# A nanobody against a helical face of a Photorhabdus carrier domain

How should a binder cover a surface where hydrocarbon and charge lie side by side? This site on a Photorhabdus carrier domain-containing protein mixes aliphatic side chains with carboxylates and a few basic groups. Burying hydrocarbon is generally favorable, but taking water away from a charge is costly unless a polar partner replaces it.

The target, possibly one domain of a larger protein: MKDNGYKSYKYNLGIKGQYMELEQKVLSIVNKIARKNVELGDELLKKNLIDSITTVDLILELQEEFDCYIPATDAESILETPKSIINYLNNLK

The starting nanobody: QLQLVESGGGLVQAGGSLRLSCTASGSSRLMGWFRQGPGKEREFVASIKVRSGRTYYVDSVKGRFTISRDNAKNTLYLQMNSLKSEDTAVYYCAAGDILGGRLGDHWGKGTRVTVSS

Co-folded model of the target and the binder:
Amino acid sequence: MKDNGYKSYKYNLGIKGQYMELEQKVLSIVNKIARKNVELGDELLKKNLIDSITTVDLILELQEEFDCYIPATDAESILETPKSIINYLNNLK
Amino acid sequence: QLQLVESGGGLVQAGGSLRLSCTASGSSRLMGWFRQGPGKEREFVASIKVRSGRTYYVDSVKGRFTISRDNAKNTLYLQMNSLKSEDTAVYYCAAGDILGGRLGDHWGKGTRVTVSS
Repeated sequence: MKDNGYKSYKYNLGIKGQYMELEQKVLSIVNKIARKNVELGDELLKKNLIDSITTVDLILELQEEFDCYIPATDAESILETPKSIINYLNNLK
Repeated sequence: QLQLVESGGGLVQAGGSLRLSCTASGSSRLMGWFRQGPGKEREFVASIKVRSGRTYYVDSVKGRFTISRDNAKNTLYLQMNSLKSEDTAVYYCAAGDILGGRLGDHWGKGTRVTVSS
């Protein structure tokens, strides 16, 4: 049975040092789009850190950085907080 | 300041086609189209990253609309095929400049598309 290289790539996200790298990358992208430093638990839309327009920018940057797909219909829940983004990316294993 | 000028809107029958254009006065890192229908908020339609050519579409237009760009002319296009009455809206060009700009940083004045049945 073929090893899924996509899963192998994702194993690094579970290791402590690599989880910190994922966290830093996600925060860096969110900070860039929001033009503010955010915390992992910040509710991005509710606190007006992003809006319906900059949500698109955030999706585009996340998809390019992590070579993933974020369905437009699920974006509100996936992008609720930086932590929910990290959880989504981890669950793509 | 980055200026965006749209053209190509008009009246078209359902099932028909239109091509919208947007000429930018300067360089952009990403461009896109949004639209605003009567009584609705402005909604995303399609975007393109200028260097990579990577595109993204809202689900309701996939397979019907194509975003593209002529880099030499600094011109963004939206080819709209199989138009439906629900596509009636003012269409806005949007752009983020090369200095880390976001789509919502620069807007055109809009071009009106009316799809009649």

All structures and binding outcomes here are computed predictions of interface quality, untested by experiment. Numbering runs sequentially along each chain rather than following an antibody scheme. Every replacement is in the binder, and each mutant is built from and compared with the current lead, initially the starting nanobody.

## The surface around target Leu60

Q: What do Tyr56→Asn and Gly104→Asn do together?

A: Predicted binding is weaker. Binder Tyr56 rests against target Ile59 and Leu60 and hydrogen-bonds to the target's Ile70 backbone, while binder Gly104 grazes target Ile53 and Asp57. The mutant cannot be placed reliably, and either replacement could be responsible.

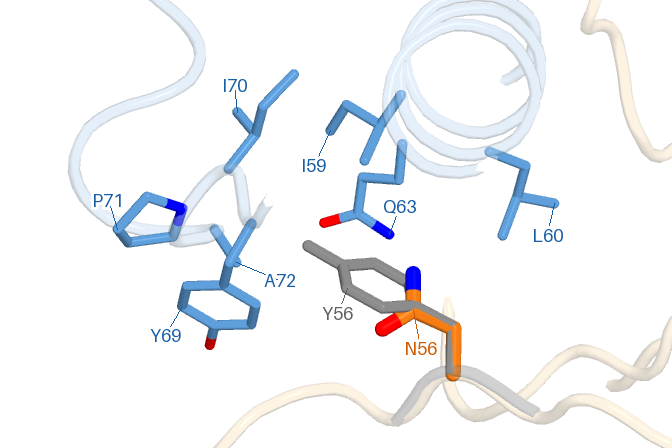
Tyr56→Asn overlaid on the lead's pose near target Ile59, Leu60 and Ile70, with the old side chain gray, the new one orange and target residues blue. Dashes in these pictures mark polar contacts in a single prediction; a bond that most other predictions lack is treated as absent in the text.

Q: How about Tyr56→Leu with Asp105→Asn?

A: This mutant ranks lower, and its pose is uncertain. Leucine lacks the hydroxyl for bonding to target Ile70, and asparagine lacks the charge that pairs binder Asp105 with target Arg35. Both losses may matter.

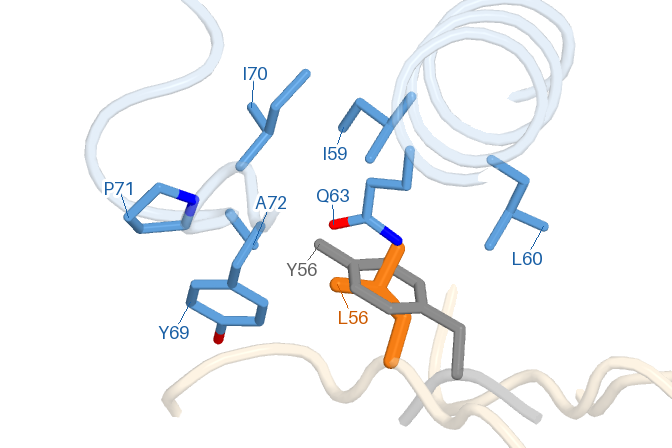
Tyr56→Leu with target Ile59, Leu60 and Ile70.

Q: What happens with Tyr56→Trp and Gly104→Tyr?

A: The pair is predicted to be neutral, so the lead stays. The nanobody docks differently, however: its Trp56 meets target Lys25, Ser28 and Glu65, and its Tyr104 hydrogen-bonds to target Gln18 and Glu21. The tie therefore says little about how these rings suit the original site.

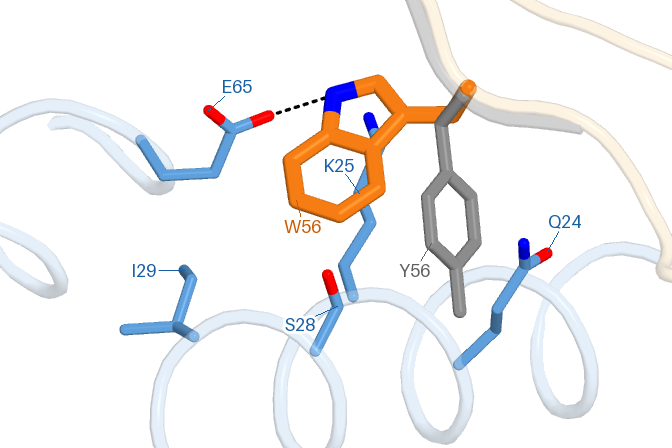
Tyr56→Trp near target Lys25, Ser28 and Glu65, with the old binder overlaid on the new pose.

Q: What does Lys49→Trp do?

A: Predicted binding is much stronger, and this mutant becomes the current lead. Lysine forms salt bridges with target Glu61 and Glu64, whereas tryptophan lies against both and reaches target Leu60. Binder Arg54 and Tyr56 also gain contacts with target Gln63. Covering the leucine and the glutamates' carbon stems probably pays better than ion pairs that compete with water.

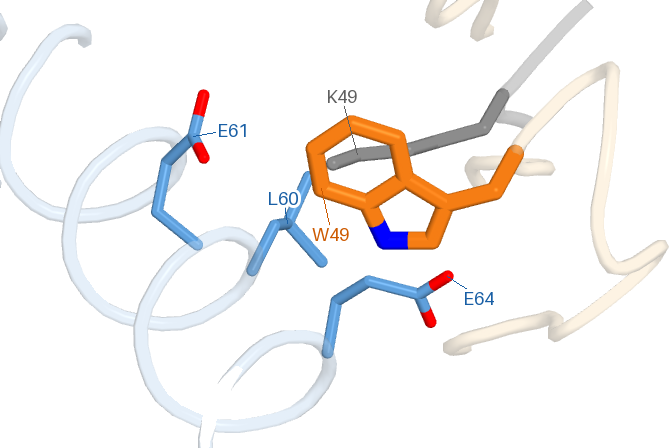
Lys49→Trp with target Leu60, Glu61 and Glu64.

## The charged rim and the neighboring hydrophobic patch

Q: How does the lead, now carrying Trp49, respond to Arg29→Ser and Arg102→Asn?

A: The mutant scores far below it, with no dependable pose. Binder Arg29, in CDR1, pairs with target Glu61. Binder Arg102, in CDR3, hydrogen-bonds to the target's Ile33 backbone and lies along target Arg35, Thr54 and Asp57. Short, neutral side chains probably cannot reproduce these contacts.

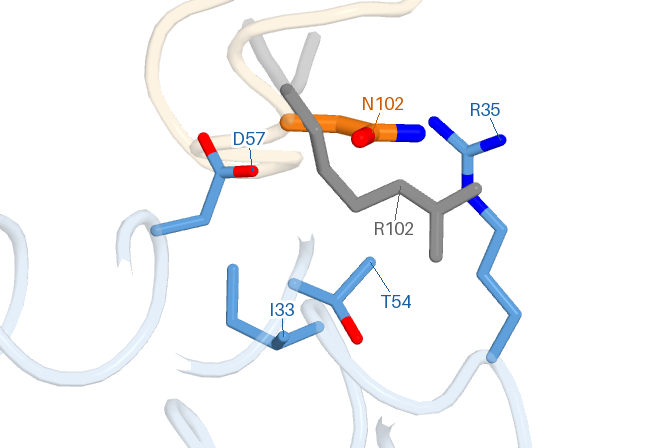
Arg102→Asn overlaid on the lead's pose near target Ile33, Arg35 and Asp57.

Q: And Arg29→Ile alone?

A: It ranks far lower and has no clear placement. Isoleucine removes a possible repulsion from target Lys32, but also the salt bridge to target Glu61. The attraction appears to count for more.

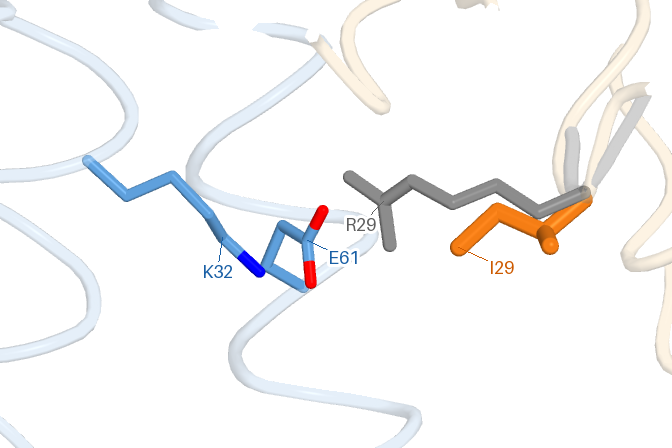
Arg29→Ile overlaid on the lead's pose near target Lys32 and Glu61.

Q: What follows from Ser47→Arg?

A: Predicted binding is weaker. The serine just brushes target Leu60, whereas the arginine, in a different pose, meets target Asn4, Gly5 and Tyr6 and pairs with target Asp67. A long, charged side chain may not fit beside the leucine.

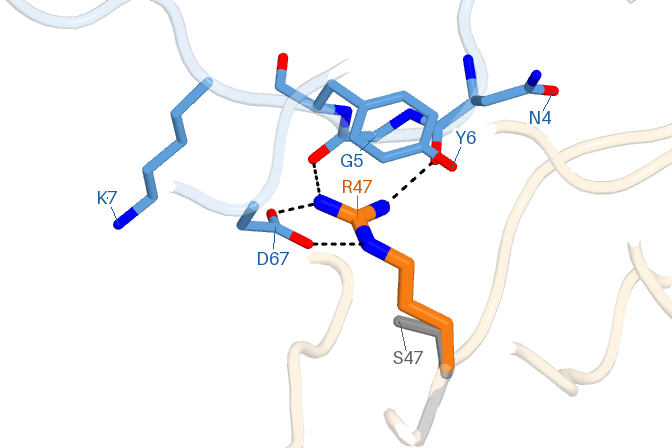
Ser47→Arg near target Tyr6 and Asp67, with the old binder overlaid on the new pose.

Q: What about Ser47→Thr with Tyr56→Ile?

A: This pair is predicted to be strongly deleterious. Both new side chains touch target Leu60, but binder position 56 loses target Ile59, Gln63 and Tyr69, along with the bond to the target's Ile70 backbone. That shrunken footprint is a plausible cause, though threonine may contribute.

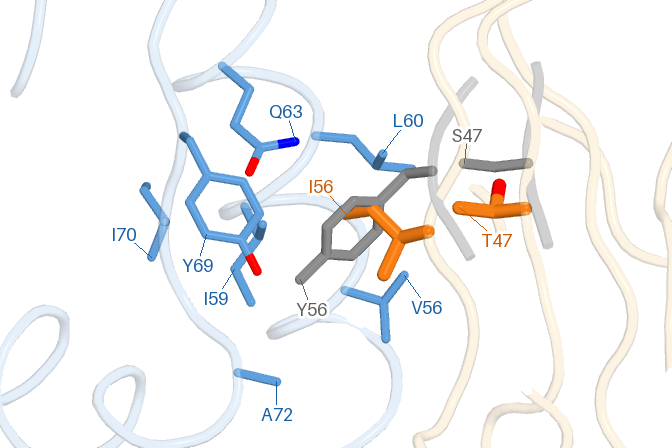
Tyr56→Ile and Ser47→Thr with target Ile59, Leu60, Tyr69 and Ile70.

## Target Asp57 and the surrounding binder loops

Q: What does Leu103→Asn do?

A: It scores below the lead. Binder Leu103 bonds through its backbone to target Asp57, but asparagine holds no lasting contact. The pose shifts: binder Ile98 and Leu99 take up target Asp57, binder Asp97 pairs with target Lys32, and binder Arg102 loses target Ile33 and Thr54. The new contacts apparently do not repay the losses.

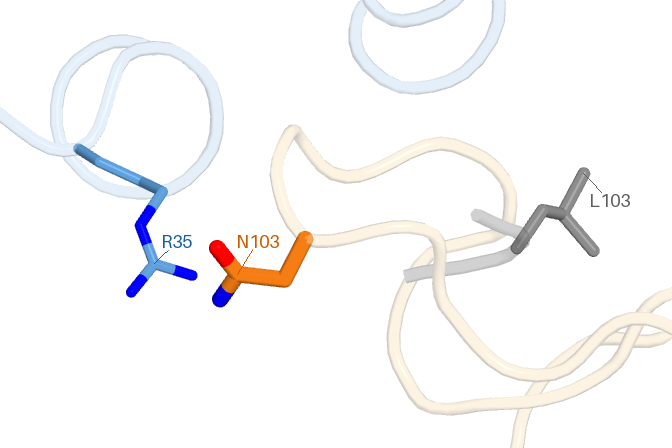
Leu103→Asn near target Arg35, with the old binder overlaid on the new pose.

Q: How do Arg54→Lys and Arg102→Glu fare?

A: Predicted binding is much weaker, and the pose is unresolved. Binder Arg54 pairs with target Asp67 and bonds to the backbones of target Gln63 and Cys68. Lysine preserves that charge, while glutamate would put an acid near target Asp57. Repulsion is plausible, but this pair does not isolate it.

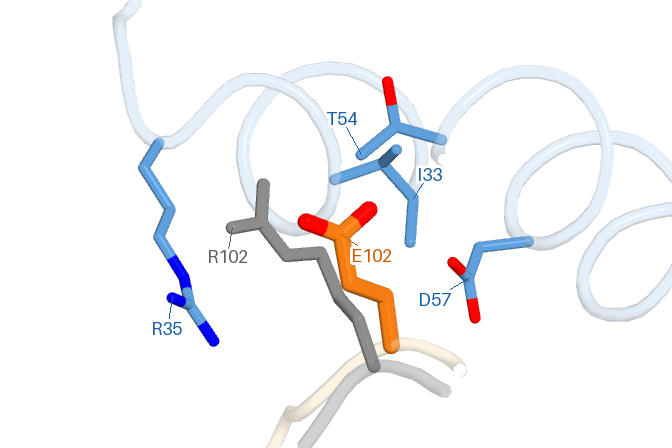
Arg102→Glu overlaid on the lead's pose near target Arg35 and Asp57.

Q: What is the effect of Ser47→Met?

A: The mutant ranks far lower. Methionine makes fuller contact with target Leu60, but binder Leu30 loses that same leucine, and binder Arg54 loses its bond to target Gln63. Added bulk seems to displace useful neighbors.

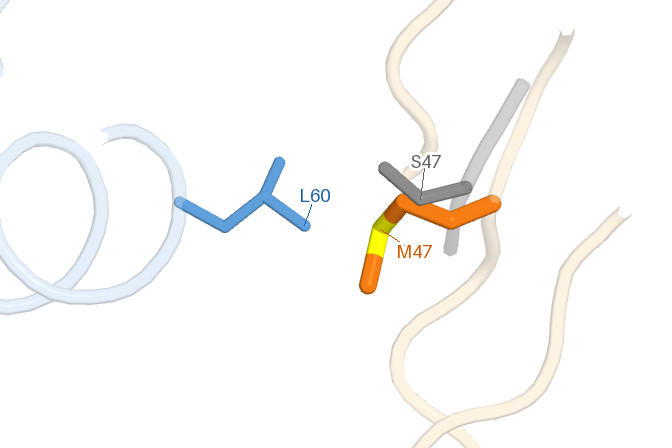
Ser47→Met with target Leu60.

Q: And Leu103→Lys?

A: It is predicted to be strongly deleterious, with no reliable docking. The original bond to target Asp57 uses backbone atoms that lysine also has, so the contacts do not explain this. Leucine may help shape the loop, which would fit the asparagine result too.

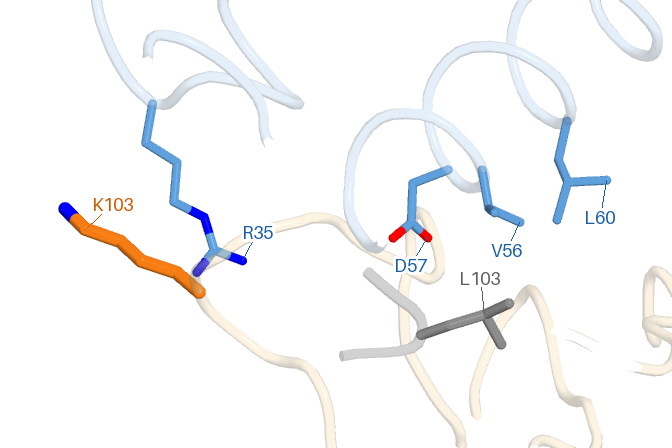
Leu103→Lys overlaid on the lead's pose near target Val56 and Asp57.

Q: What happens with Arg29→Tyr?

A: It scores far below the lead and finds no settled pose. Tyrosine offers length and a hydrogen-bond donor but, like serine and isoleucine, no charge for target Glu61. That shared lack is the simplest explanation.

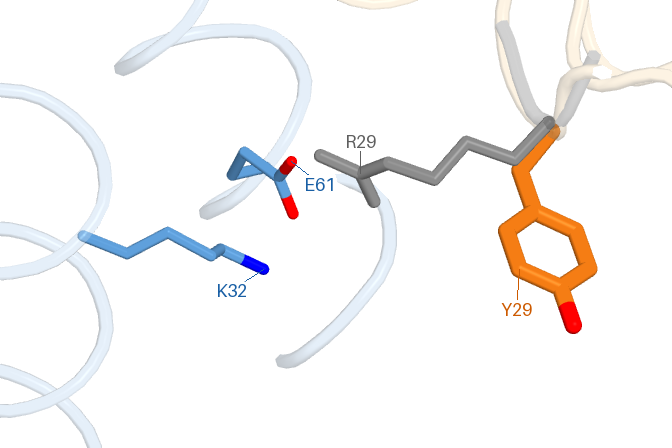
Arg29→Tyr overlaid on the lead's pose near target Lys32 and Glu61.

Q: How does Arg102→Gln compare with the lead?

A: Predicted binding is weaker. Glutamine still touches target Ile33 and Asp57, but gives up the backbone hydrogen bond and the contacts with target Arg35 and Thr54. Although binder Tyr56 gains a bond to target Ala72, arginine's reach seems more valuable.

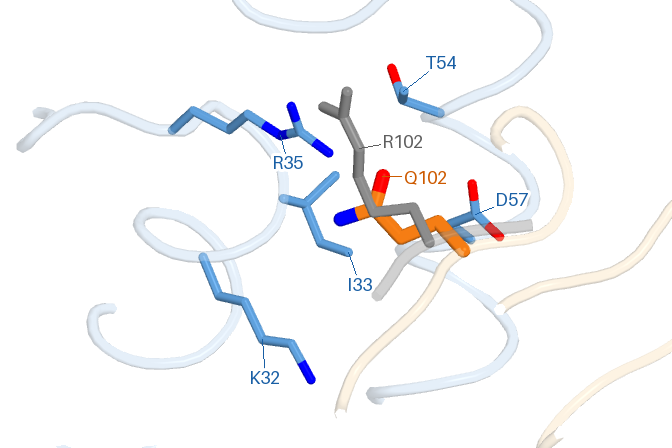
Arg102→Gln with target Ile33, Arg35, Thr54 and Asp57.

Q: What do Leu30→Tyr and Arg54→Asn do together?

A: The mutant scores far above the lead and replaces it. Binder Tyr30 keeps leucine's contact with target Leu60 and adds a hydrogen bond to target Asp57. Binder Asn54 bonds to target Glu64 instead of target Gln63, Asp67 and Cys68. Binder Phe34 and Leu103 now reach target Val56, and binder Tyr56 bonds to the target's Ala72 backbone. A ring bearing a hydroxyl seems well suited to neighboring hydrocarbon and acid, but neither replacement can be credited alone.

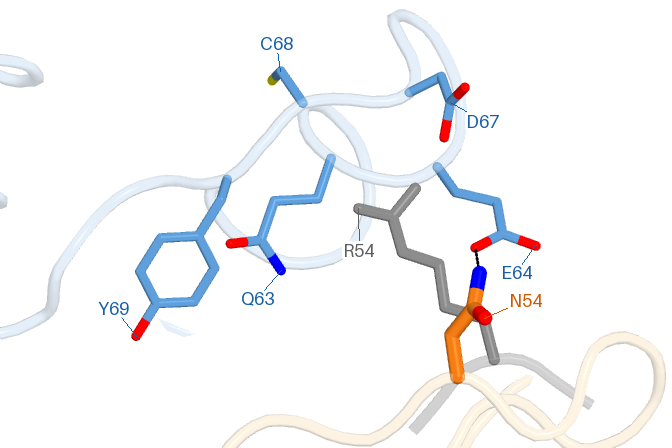
Arg54→Asn with target Gln63, Glu64 and Asp67.

## Target Arg35 and the opposite edge of the site

Q: With Tyr30, Trp49 and Asn54 in the binder, what do Arg102→Trp and Leu103→Lys do?

A: Predicted binding is much weaker, without a trustworthy pose. Tryptophan removes arginine's charge near target Asp57, while lysine replaces a hydrophobic partner for target Val56. The lysine alone is damaging in the previous lead, so tryptophan's share is unknown.

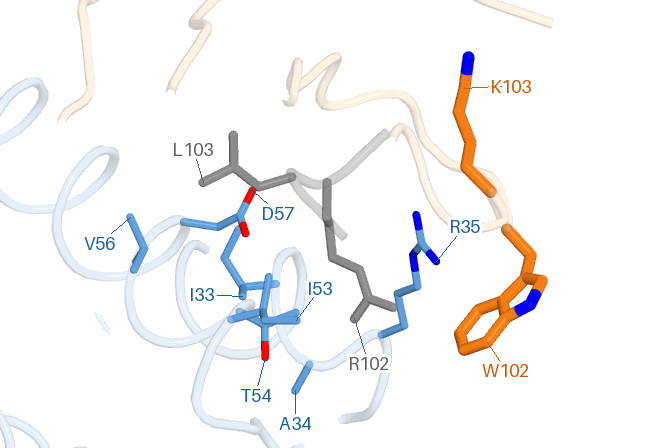
Arg102→Trp and Leu103→Lys overlaid on the lead's pose near target Ile33, Val56 and Asp57.

Q: What about Tyr56→Phe with Gly101→Val?

A: The mutant ranks far lower, and its placement is uncertain. Phenylalanine lacks the hydroxyl that bonds to the backbones of target Ile70 and Ala72. Valine may strain the loop where glycine skims target Arg35. Either could account for the drop.

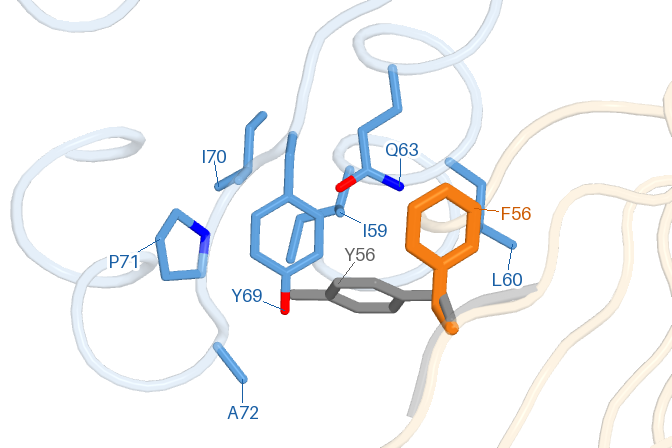
Tyr56→Phe overlaid on the lead's pose near target Tyr69, Ile70 and Ala72.

Q: How do Asn54→Arg and Arg102→Asp fare?

A: They are predicted to be strongly deleterious, leaving no clear pose. The reversion removes the asparagine that bonds to target Glu64, and aspartate would bring a short, negative side chain near target Asp57. Repulsion would fit the glutamate mutant too, but the effects remain entangled.

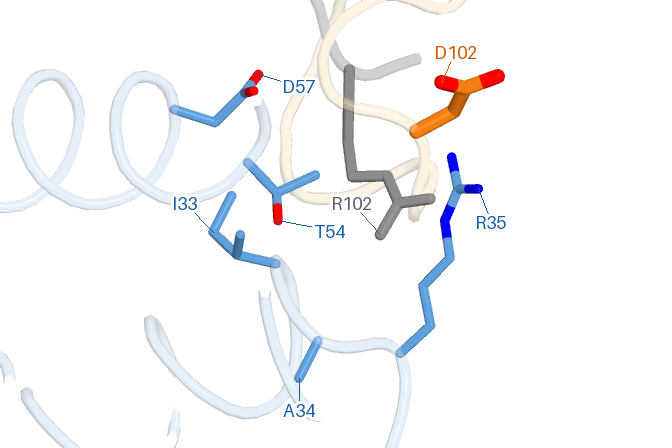
Arg102→Asp overlaid on the lead's pose near target Ile33, Arg35 and Asp57.

## The whole interface

The best design carries Leu30→Tyr, Lys49→Trp and Arg54→Asn. It ranks far higher than the start, and its interface is predicted with confidence.

Its sequence: QLQLVESGGGLVQAGGSLRLSCTASGSSRYMGWFRQGPGKEREFVASIWVRSGNTYYVDSVKGRFTISRDNAKNTLYLQMNSLKSEDTAVYYCAAGDILGGRLGDHWGKGTRVTVSS

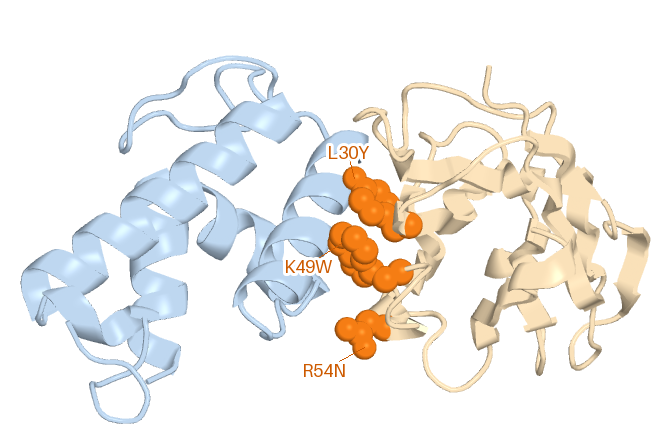
The final complex, with the target pale blue, the binder pale orange and the changed side chains as orange spheres.

The predictions favor aromatic cover around target Leu60, with polar groups that meet nearby acids and backbone. Binder Trp49 is the clearest case. Binder Tyr30 and Tyr56 fit the pattern, and binder Asn54 supplies a donor for target Glu64, although these positions change only in paired mutants. Binder Phe34, Phe44 and Trp107 cover target Ile53 and Val56 but are never varied.

At the rim, the predictions favor binder Arg29 opposite target Glu61, binder Arg102 spanning target Ile33 and Asp57, and hydrophobic binder Leu103 beside target Val56, with binder Asp105 still paired to target Arg35. They disfavor neutral side chains at binder positions 29 and 102, polar ones at 103, and bulk at 47, where a small serine appears to leave its neighbors room to reach the target.